A glutamate on an exposed helix, flanked by a glutamine and an arginine, lay near the middle of the site where an antibody Fv was modelled against archaeal ribonuclease P protein component 4. All structures and changes in binding were computed, and none was measured in the laboratory.

Target sequence: MNQRKKYAQRIARERIKILFSLAQERALEGDEELARRYVEHMVNLSKKYNVRIPRDMKRMYCKKCHTFLLPGKTAQVRLKKGKVVIKCLRCGAYKRYVYRK

Starting Fv: VH: QVHLVQSGSELKKPGASVKVSCKASGYSISNLEIKWVRQAPGQGLEWMGWIERLLDEPAYAQGFTGRFVFSLDTSVDTAFLEISSLKTEDTGIYYCATLVYGPFDPRTGLPRISSVWGRGTLVTVSS VL: QSVLTQPPSASGTPGQSVNISCSGSSSNSGNFVVYWYQQLPGTAPKLLIYRNNERESGVPDRFSGSKSDTSASLAISGLRSEDEADYYCATRDPSLKVDLFGGGTKLTVL

Predicted starting complex, target first:
């Protein structure tokens, strides 16, 4: 019981890493819609298997519209009062996090 | 560490079929994007295609849409390339390969990439 | 179908530098993403450069990649005899959702 769930979650985590990498490569190639679909799929796996998407990955896509965030292309990045402010240029959503070393 | 172990060389007559295997170790093959590459004698590399993971469907390069079939058997962590109705121009080395995504590189904020290649399977088609 | 064009051969002497070009008919503004592979005689290819200019682990820093909108270049400085190999650029064809290789460049070190 617990071993089957842990095994499925481990597979889902590895699949999420692959989907993130593919989304990133598609975004770098300018295929924004396919990149968004890879992000959507990895979010769906996260929900289905109740596994956390790493914070470094979450920062790279828009939670509202699933656009893969590339500074200067799909996202605008600003530094304000020790915070990083990211605007998704596709839906206008903002995300903010504290800058730290 | 990921390894890809390919099946041994094959000698076939025109019109026969061949099935090349590519066994993964170090990862489950369900987490690998296996790509197939052909190299005819004395020629360059030809990208044949892969199983596209968003749709879980094969994607074939032009020229490989007919007699070539990619498949996976996750129960034995093995990818397969099947070639039917073999022709003499199918003679060559067939590679399986994958990209492995490592930890984020702090300089770029992107995953590091490495590649893993099988050693190749020589298929000789001769009457 | 898109084509990646490489010179069929290149040469240099030990210690010199050489550039191997790769130009694509499928260029899009800012979207040309290139990988470089080395194939030593009798061996499988191996990745040298990914994402235009990133080296795989263990690749010496005398190998470097660069690109413009429509072309890419692999630079090899401080040539050594062991660099004699075939070199391939590769990219993804977004219209076909598959990768493609250039025709390859045979590097001779004289």
């Amino acid at each position: 019981m617990n071993q089957r769930k842990k095994y499925a979650q481990r597979i889902a985590r590895e699949r999420i890493k692959i989907l993130f990498s593919l989304a990133q490569e598609r975004a770098l190639e300018g295929d924004e819609e396919l990149a968004r679909r890879y992000v959507e799929h990895m979010v769906n796996l996260s929900k289905k298997y109740n596994v956390r998407i790493p914070r470094d990955m979450k920062r790279m896509y828009c939670k509202k519209c699933h656009t893969f965030l590339l500074p200067g292309k799909t996202a605008q990045v600003r530094l304000k009062k020790g915070k990083v402010v990211i605007k998704c240029l596709r839906c206008g959503a903002y995300k903010r996090y504290v800058y730290r070393k | 560490q990921v390894h890809l172990v390919q099946s041994g060389s094959e000698l076939k007559k025109p019109g026969a079929s061949v099935k090349v295997s590519c066994k993964a170790s170090g990862y489950s093959i369900s987490n690998l994007e296996i790509k197939w590459v052909r190299q005819a004698p004395g020629q360059g590399l030809e990208w044949m295609g892969w199983i596209e993971r968003l749709l879980d469907e094969p994607a074939y390069a032009q020229g490989f849409t007919g007699r070539f079939v990619f498949s996976l058997d996750t129960s034995v962590d093995t990818a397969f390339l099947e070639i039917s109705s073999l022709k003499t121009e199918d003679t060559g080395i067939y590679y399986c390969a994958t990209l492995v995504y490592g930890p984020f590189d702090p300089r770029t904020g992107l995953p590091r990439i490495s590649s893993v290649w099988g050693r190749g399977t020589l298929v000789t088609v001769s009457s | 179908q898109s084509v990646l064009t490489q010179p069929p051969s290149a040469s240099g002497t030990p210690g010199q530098s050489v550039n191997i070009s790769c130009s694509g008919s499928s260029s899009n503004s800012g979207n040309f993403v290139v990988y470089w592979y080395q194939q030593l005689p009798g061996t499988a290819p191996k990745l040298l450069i990914y994402r235009n200019n990133e080296r795989e682990s263990g690749v010496p820093d005398r190998f470097s990649g660069s690109k413009s909108d429509t072309s890419a270049s692999l630079a090899i400085s401080g040539l050594r005899s062991e660099d004699e190999a075939d070199y391939y650029c590769a990219t993804r064809d977004p219209s076909l959702k598959v990768d493609l290789f250039g025709g390859g460049t045979k590097l001779t070190v004289l």

Numbering ran sequentially along each chain, with VH and VL marking the antibody's residues.

The first candidate combined VH Y27→D/VH L32→E/VL R51→V. VH Y27 had grazed target E14, VH L32 had no steady contact, and VL R51 had formed a salt bridge with target E25. The variant was predicted to lose much of the starting design's affinity. It could not be placed with confidence, and although losing the salt bridge was a plausible cause, the added acids could also have contributed.

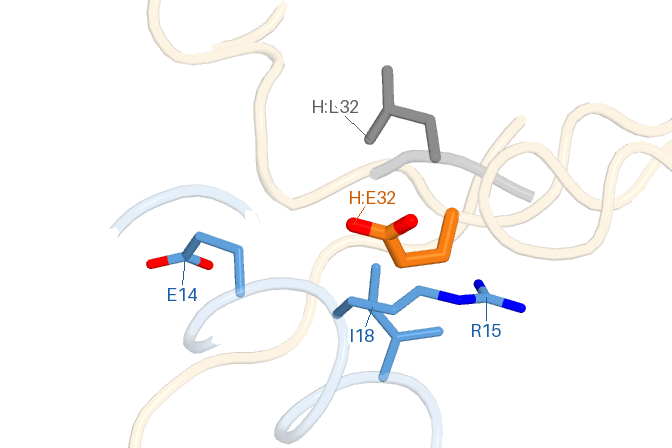
VH L32→E, laid onto the earlier design's pose near target E14, R15 and I18, with the old side chain gray, the new one orange and target residues blue. Dashes in these pictures mark polar contacts in a single prediction; the discussion ignores those that don't recur across predictions.

VL R51→Y changed only the CDR-L2 partner of target E25. This Fv was modelled to bind far more loosely than the starting design. No reliable pose emerged, suggesting that a neutral aromatic ring could not substitute for arginine's positive charge and reach.

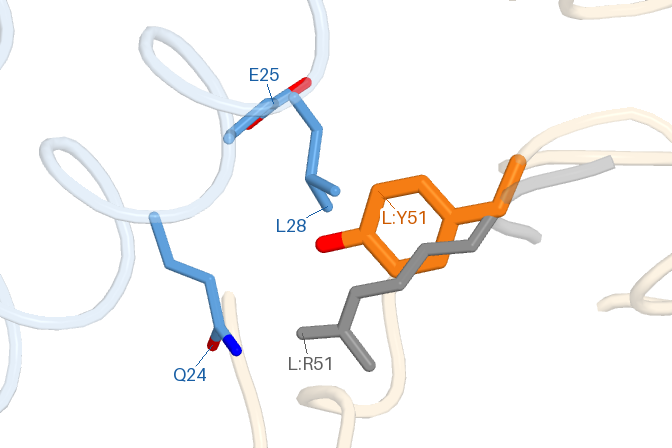
VL R51→Y with target Q24, E25 and L28.

In VH N31→Y/VL R51→H/VL K97→M, the asparagine had rested on target I18, the arginine had paired with target E25, and the lysine had no steady partner. The replacements made predicted binding much weaker. The pose was again uncertain. Histidine, shorter and mostly uncharged, probably could not maintain the salt bridge, though its effect was not isolated.

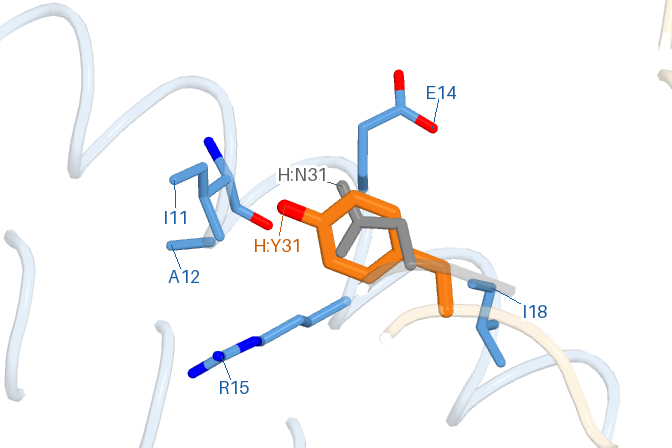
VH N31→Y with target I11, A12, E14, R15 and I18.

VH I113→V/VL R92→Y replaced an isoleucine that skimmed target E25 and an arginine that bridged to target E29 while lying against the like-charged R26. Computed binding rose, and this became the best design so far. VH V113 had no steady contact, whereas VL Y92 lay against target R26, E29 and D31 and hydrogen-bonded to D31. VL Y35 also gained a hydrogen bond to target E29. Relief of repulsion with packing preserved was a likely explanation, but the replacements were not tested separately.

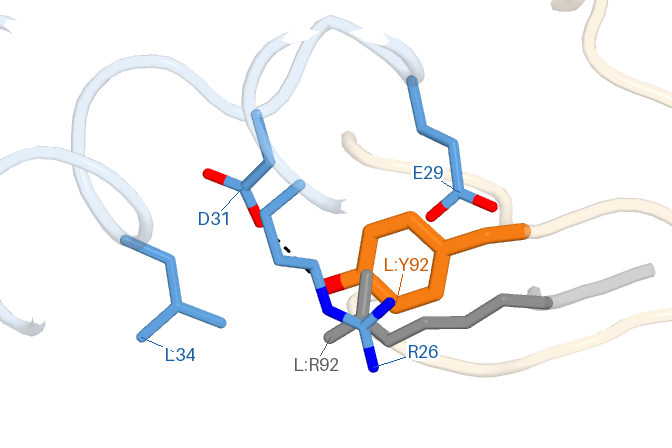
VL R92→Y with target R26, E29, D31 and L34.

VL Y35→D removed the tyrosine that hydrogen-bonded to target E25 and E29. The variant was expected to suffer a large loss of affinity against the best design so far. No dependable pose was obtained; aspartate presumably fell short of the glutamates while bringing a repelling charge toward them.

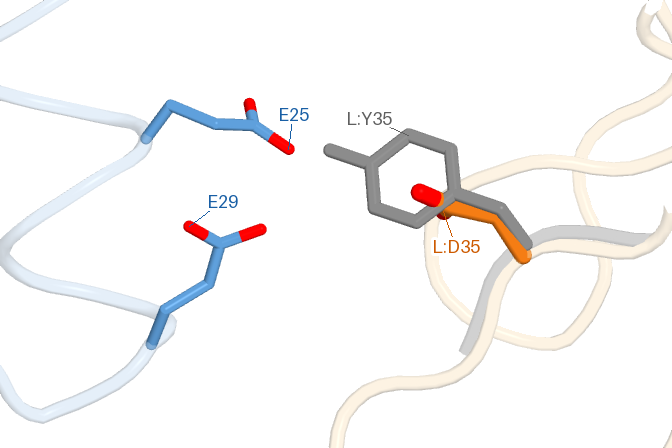
VL Y35→D, laid onto the earlier design's pose beside target E25 and E29.

In VH E57→K/VH L99→P/VH P111→S, only the proline had touched the target, lightly, at S21 and Q24. The candidate was predicted to bind more tightly and was carried forward. The replaced positions made no new contacts, but VH F104 gained packing on target D56 and M57, and VH P106 on D56. VH L110 lost packing on target Q24 and L28, and VH E33 its hydrogen bond to target Y38. Moving a proline within CDR-H3 may have reshaped the loop, although no single replacement could be credited.

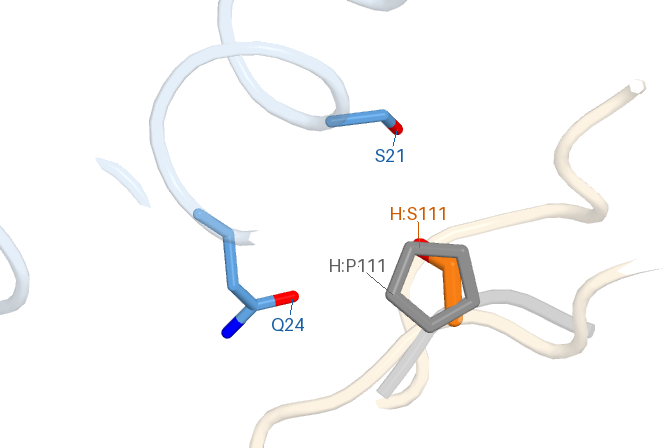
VH P111→S with target S21 and Q24.

VH S30→R enlarged a serine that had just reached target R15. It made predicted binding essentially no different, and was not kept. The arginine lay near the like charge of R15, perhaps tolerated because flexible side chains at the rim can turn toward solvent.

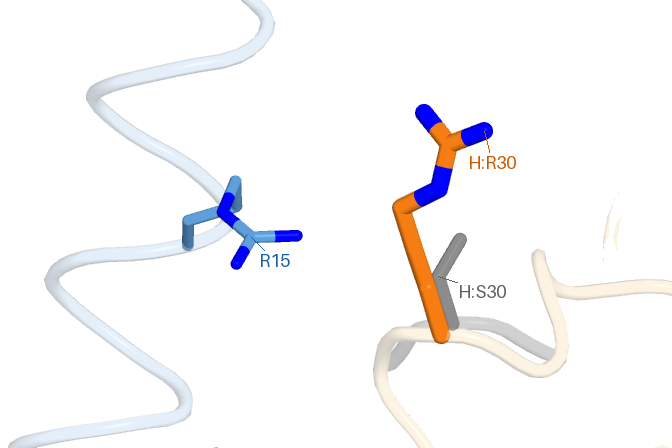
VH S30→R with target R15.

VH S30→A/VH N31→D altered the same serine and an asparagine that now hydrogen-bonded to target R15 and rested on I18. Computed binding stayed level, leaving the best design so far in place. VH D31 formed a salt bridge with target R15 and still met I18, but VH Y27 lost its hold on target E14, possibly cancelling any benefit.

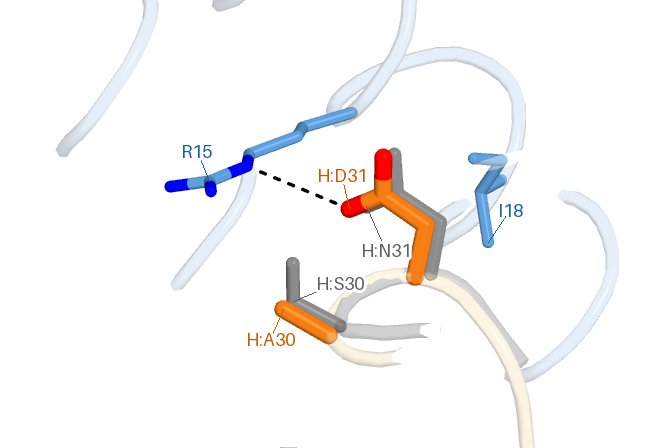
VH S30→A/VH N31→D with target R15 and I18.

VL P94→A trimmed a proline lying against target G30 and D31. The variant was predicted to keep about the same affinity and was not adopted. Alanine retained the contact with D31, suggesting that the ring added little.

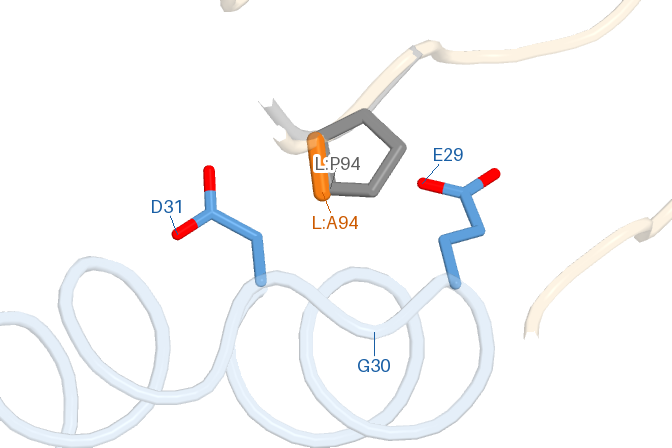
VL P94→A with target E29, G30 and D31.

VL G30→K added a side chain where glycine had brushed target K73. The Fv was modelled to bind much like the best design so far, which was retained. The lysine found no steady partner and probably faced solvent.

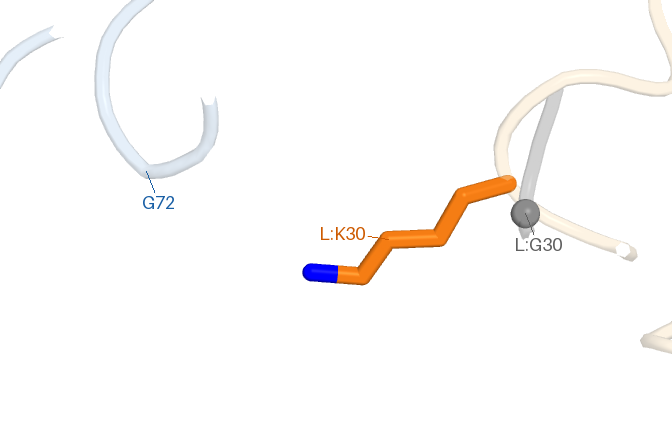
VL G30→K with target G72.

VL G30→S placed a smaller residue at that position beside target K73. It left predicted binding about unchanged and was set aside. A backbone hydrogen bond to K73 appeared, but such an exposed bond may have gained little over one to water.

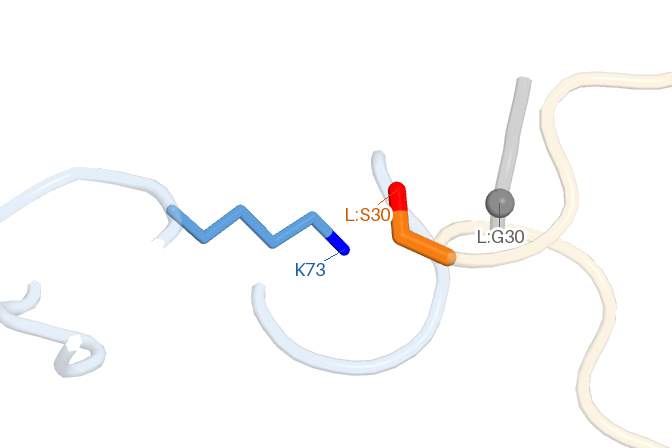
VL G30→S with target K73.

VH L54→I/VL Y92→S replaced a leucine packed against target R37, Y38 and H41, and the tyrosine covering target R26, E29 and D31. Computed binding fell, and both replacements were dropped. VH I54 exchanged target R37 for L19, while VL S92 retained only target E29. Losing the ring's packing and hydrogen bond seemed the likelier cause, though this was not isolated.

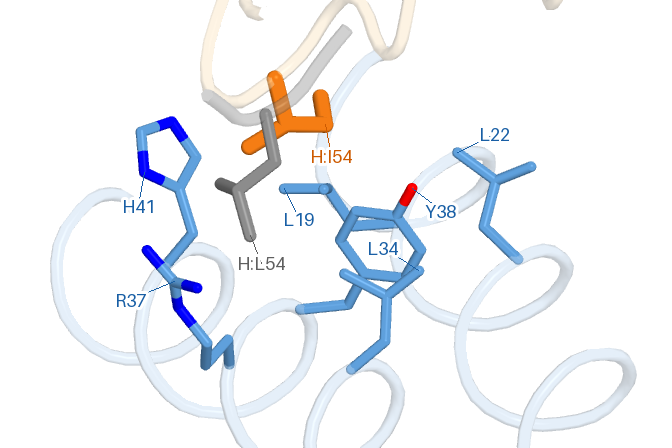
VH L54→I with target L19, L22, L34, R37, Y38 and H41.

VH R53→D reversed a positive charge that had sat near target R15. The variant was predicted to gain affinity and became the best design so far. The aspartate made no steady contact, VH L54 gained packing on target L19, and VH E52 lost contacts with target L34 and Y38. Removal of repulsion probably helped, although the tolerance of VH S30→R suggested that its cost depended on position.

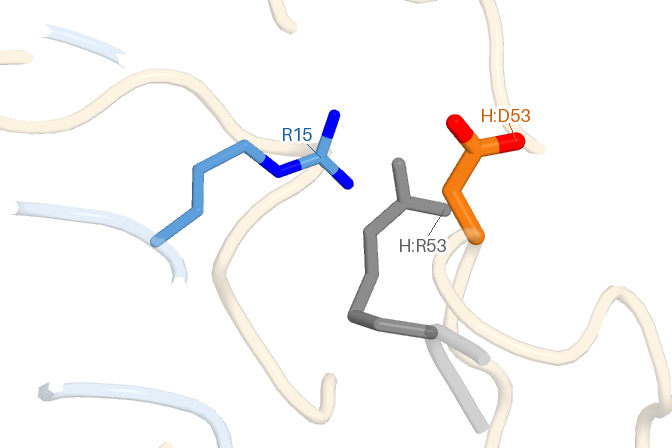
VH R53→D with target R15.

In VH L110→V/VL N31→K, the leucine had grazed target Q24 and L28, and the asparagine had lain against target E29 and G30 while hydrogen-bonding to K73. The candidate was modelled to bind about as tightly as the best design so far and was not kept. VH V110 settled against target Q24 and VL K31 lost its contacts, changes that may have offset each other.

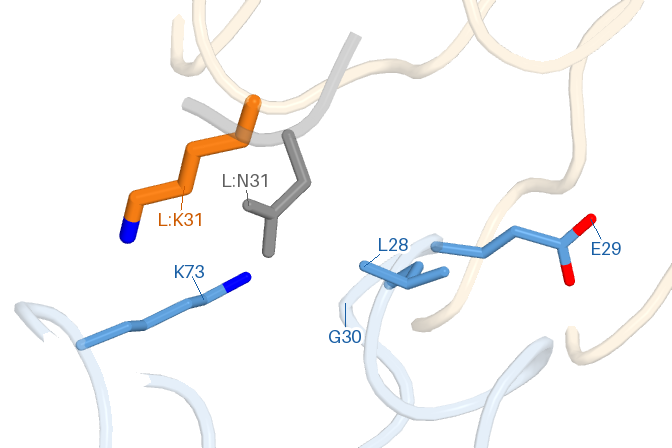
VL N31→K with target L28, E29, G30 and K73.

VH Y27→H/VH E52→I/VL Y92→W replaced, respectively, a tyrosine hydrogen-bonded to target E14 and resting on I18, a glutamate skimming target Y38, and the tyrosine over target R26, E29 and D31. Together they made no clear difference to predicted binding and were not adopted. VH H27 only grazed target I18, and VH I52 lightly met target L22 and Y38. VL W92 preserved the tyrosine's contacts, including the hydrogen bond, and reached target L34, suggesting that either aromatic could serve.

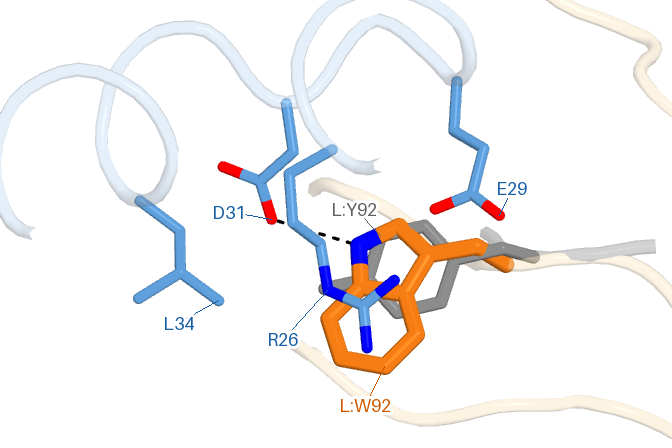
VL Y92→W with target R26, E29, D31 and L34.

The best design overall carried VH R53→D/VH E57→K/VH L99→P/VH P111→S/VH I113→V/VL R92→Y. It had a confidently modelled interface and was predicted to bind far more strongly than the starting Fv.

Final Fv: VH: QVHLVQSGSELKKPGASVKVSCKASGYSISNLEIKWVRQAPGQGLEWMGWIEDLLDKPAYAQGFTGRFVFSLDTSVDTAFLEISSLKTEDTGIYYCATPVYGPFDPRTGLSRVSSVWGRGTLVTVSS VL: QSVLTQPPSASGTPGQSVNISCSGSSSNSGNFVVYWYQQLPGTAPKLLIYRNNERESGVPDRFSGSKSDTSASLAISGLRSEDEADYYCATYDPSLKVDLFGGGTKLTVL

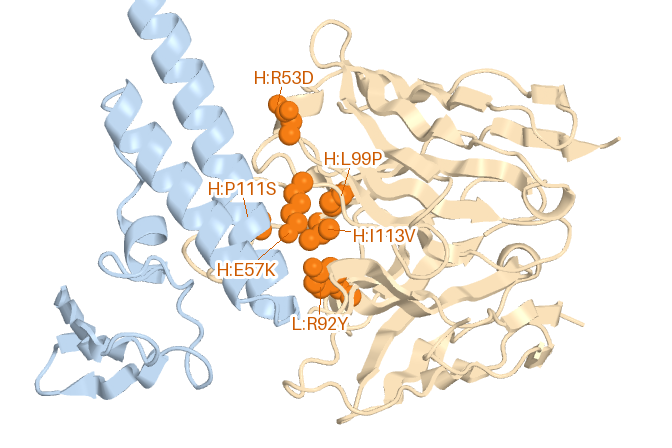
The final complex, with the target pale blue, the Fv pale orange and side chains differing from the start as orange spheres.

The predictions favored arginine at VL 51 and tyrosine at VL 35 to engage target E25 and E29, and a large aromatic able to donate a hydrogen bond at VL 92, over target R26, E29 and D31. They preferred aspartate to arginine at VH 53, near target R15. The final model also relied on packing by VH F104 against target F20, M57 and M60, VH Y101 against S21, L22 and E25, and VH L54 and L55 around Y38, though only L54 among these was varied. Extra polar contacts from VH 31 or VL 30 brought no predicted gain. The changes to avoid were removing the positive partner of target E25, placing an acid at VL 35 and, less certainly, shrinking VL 92.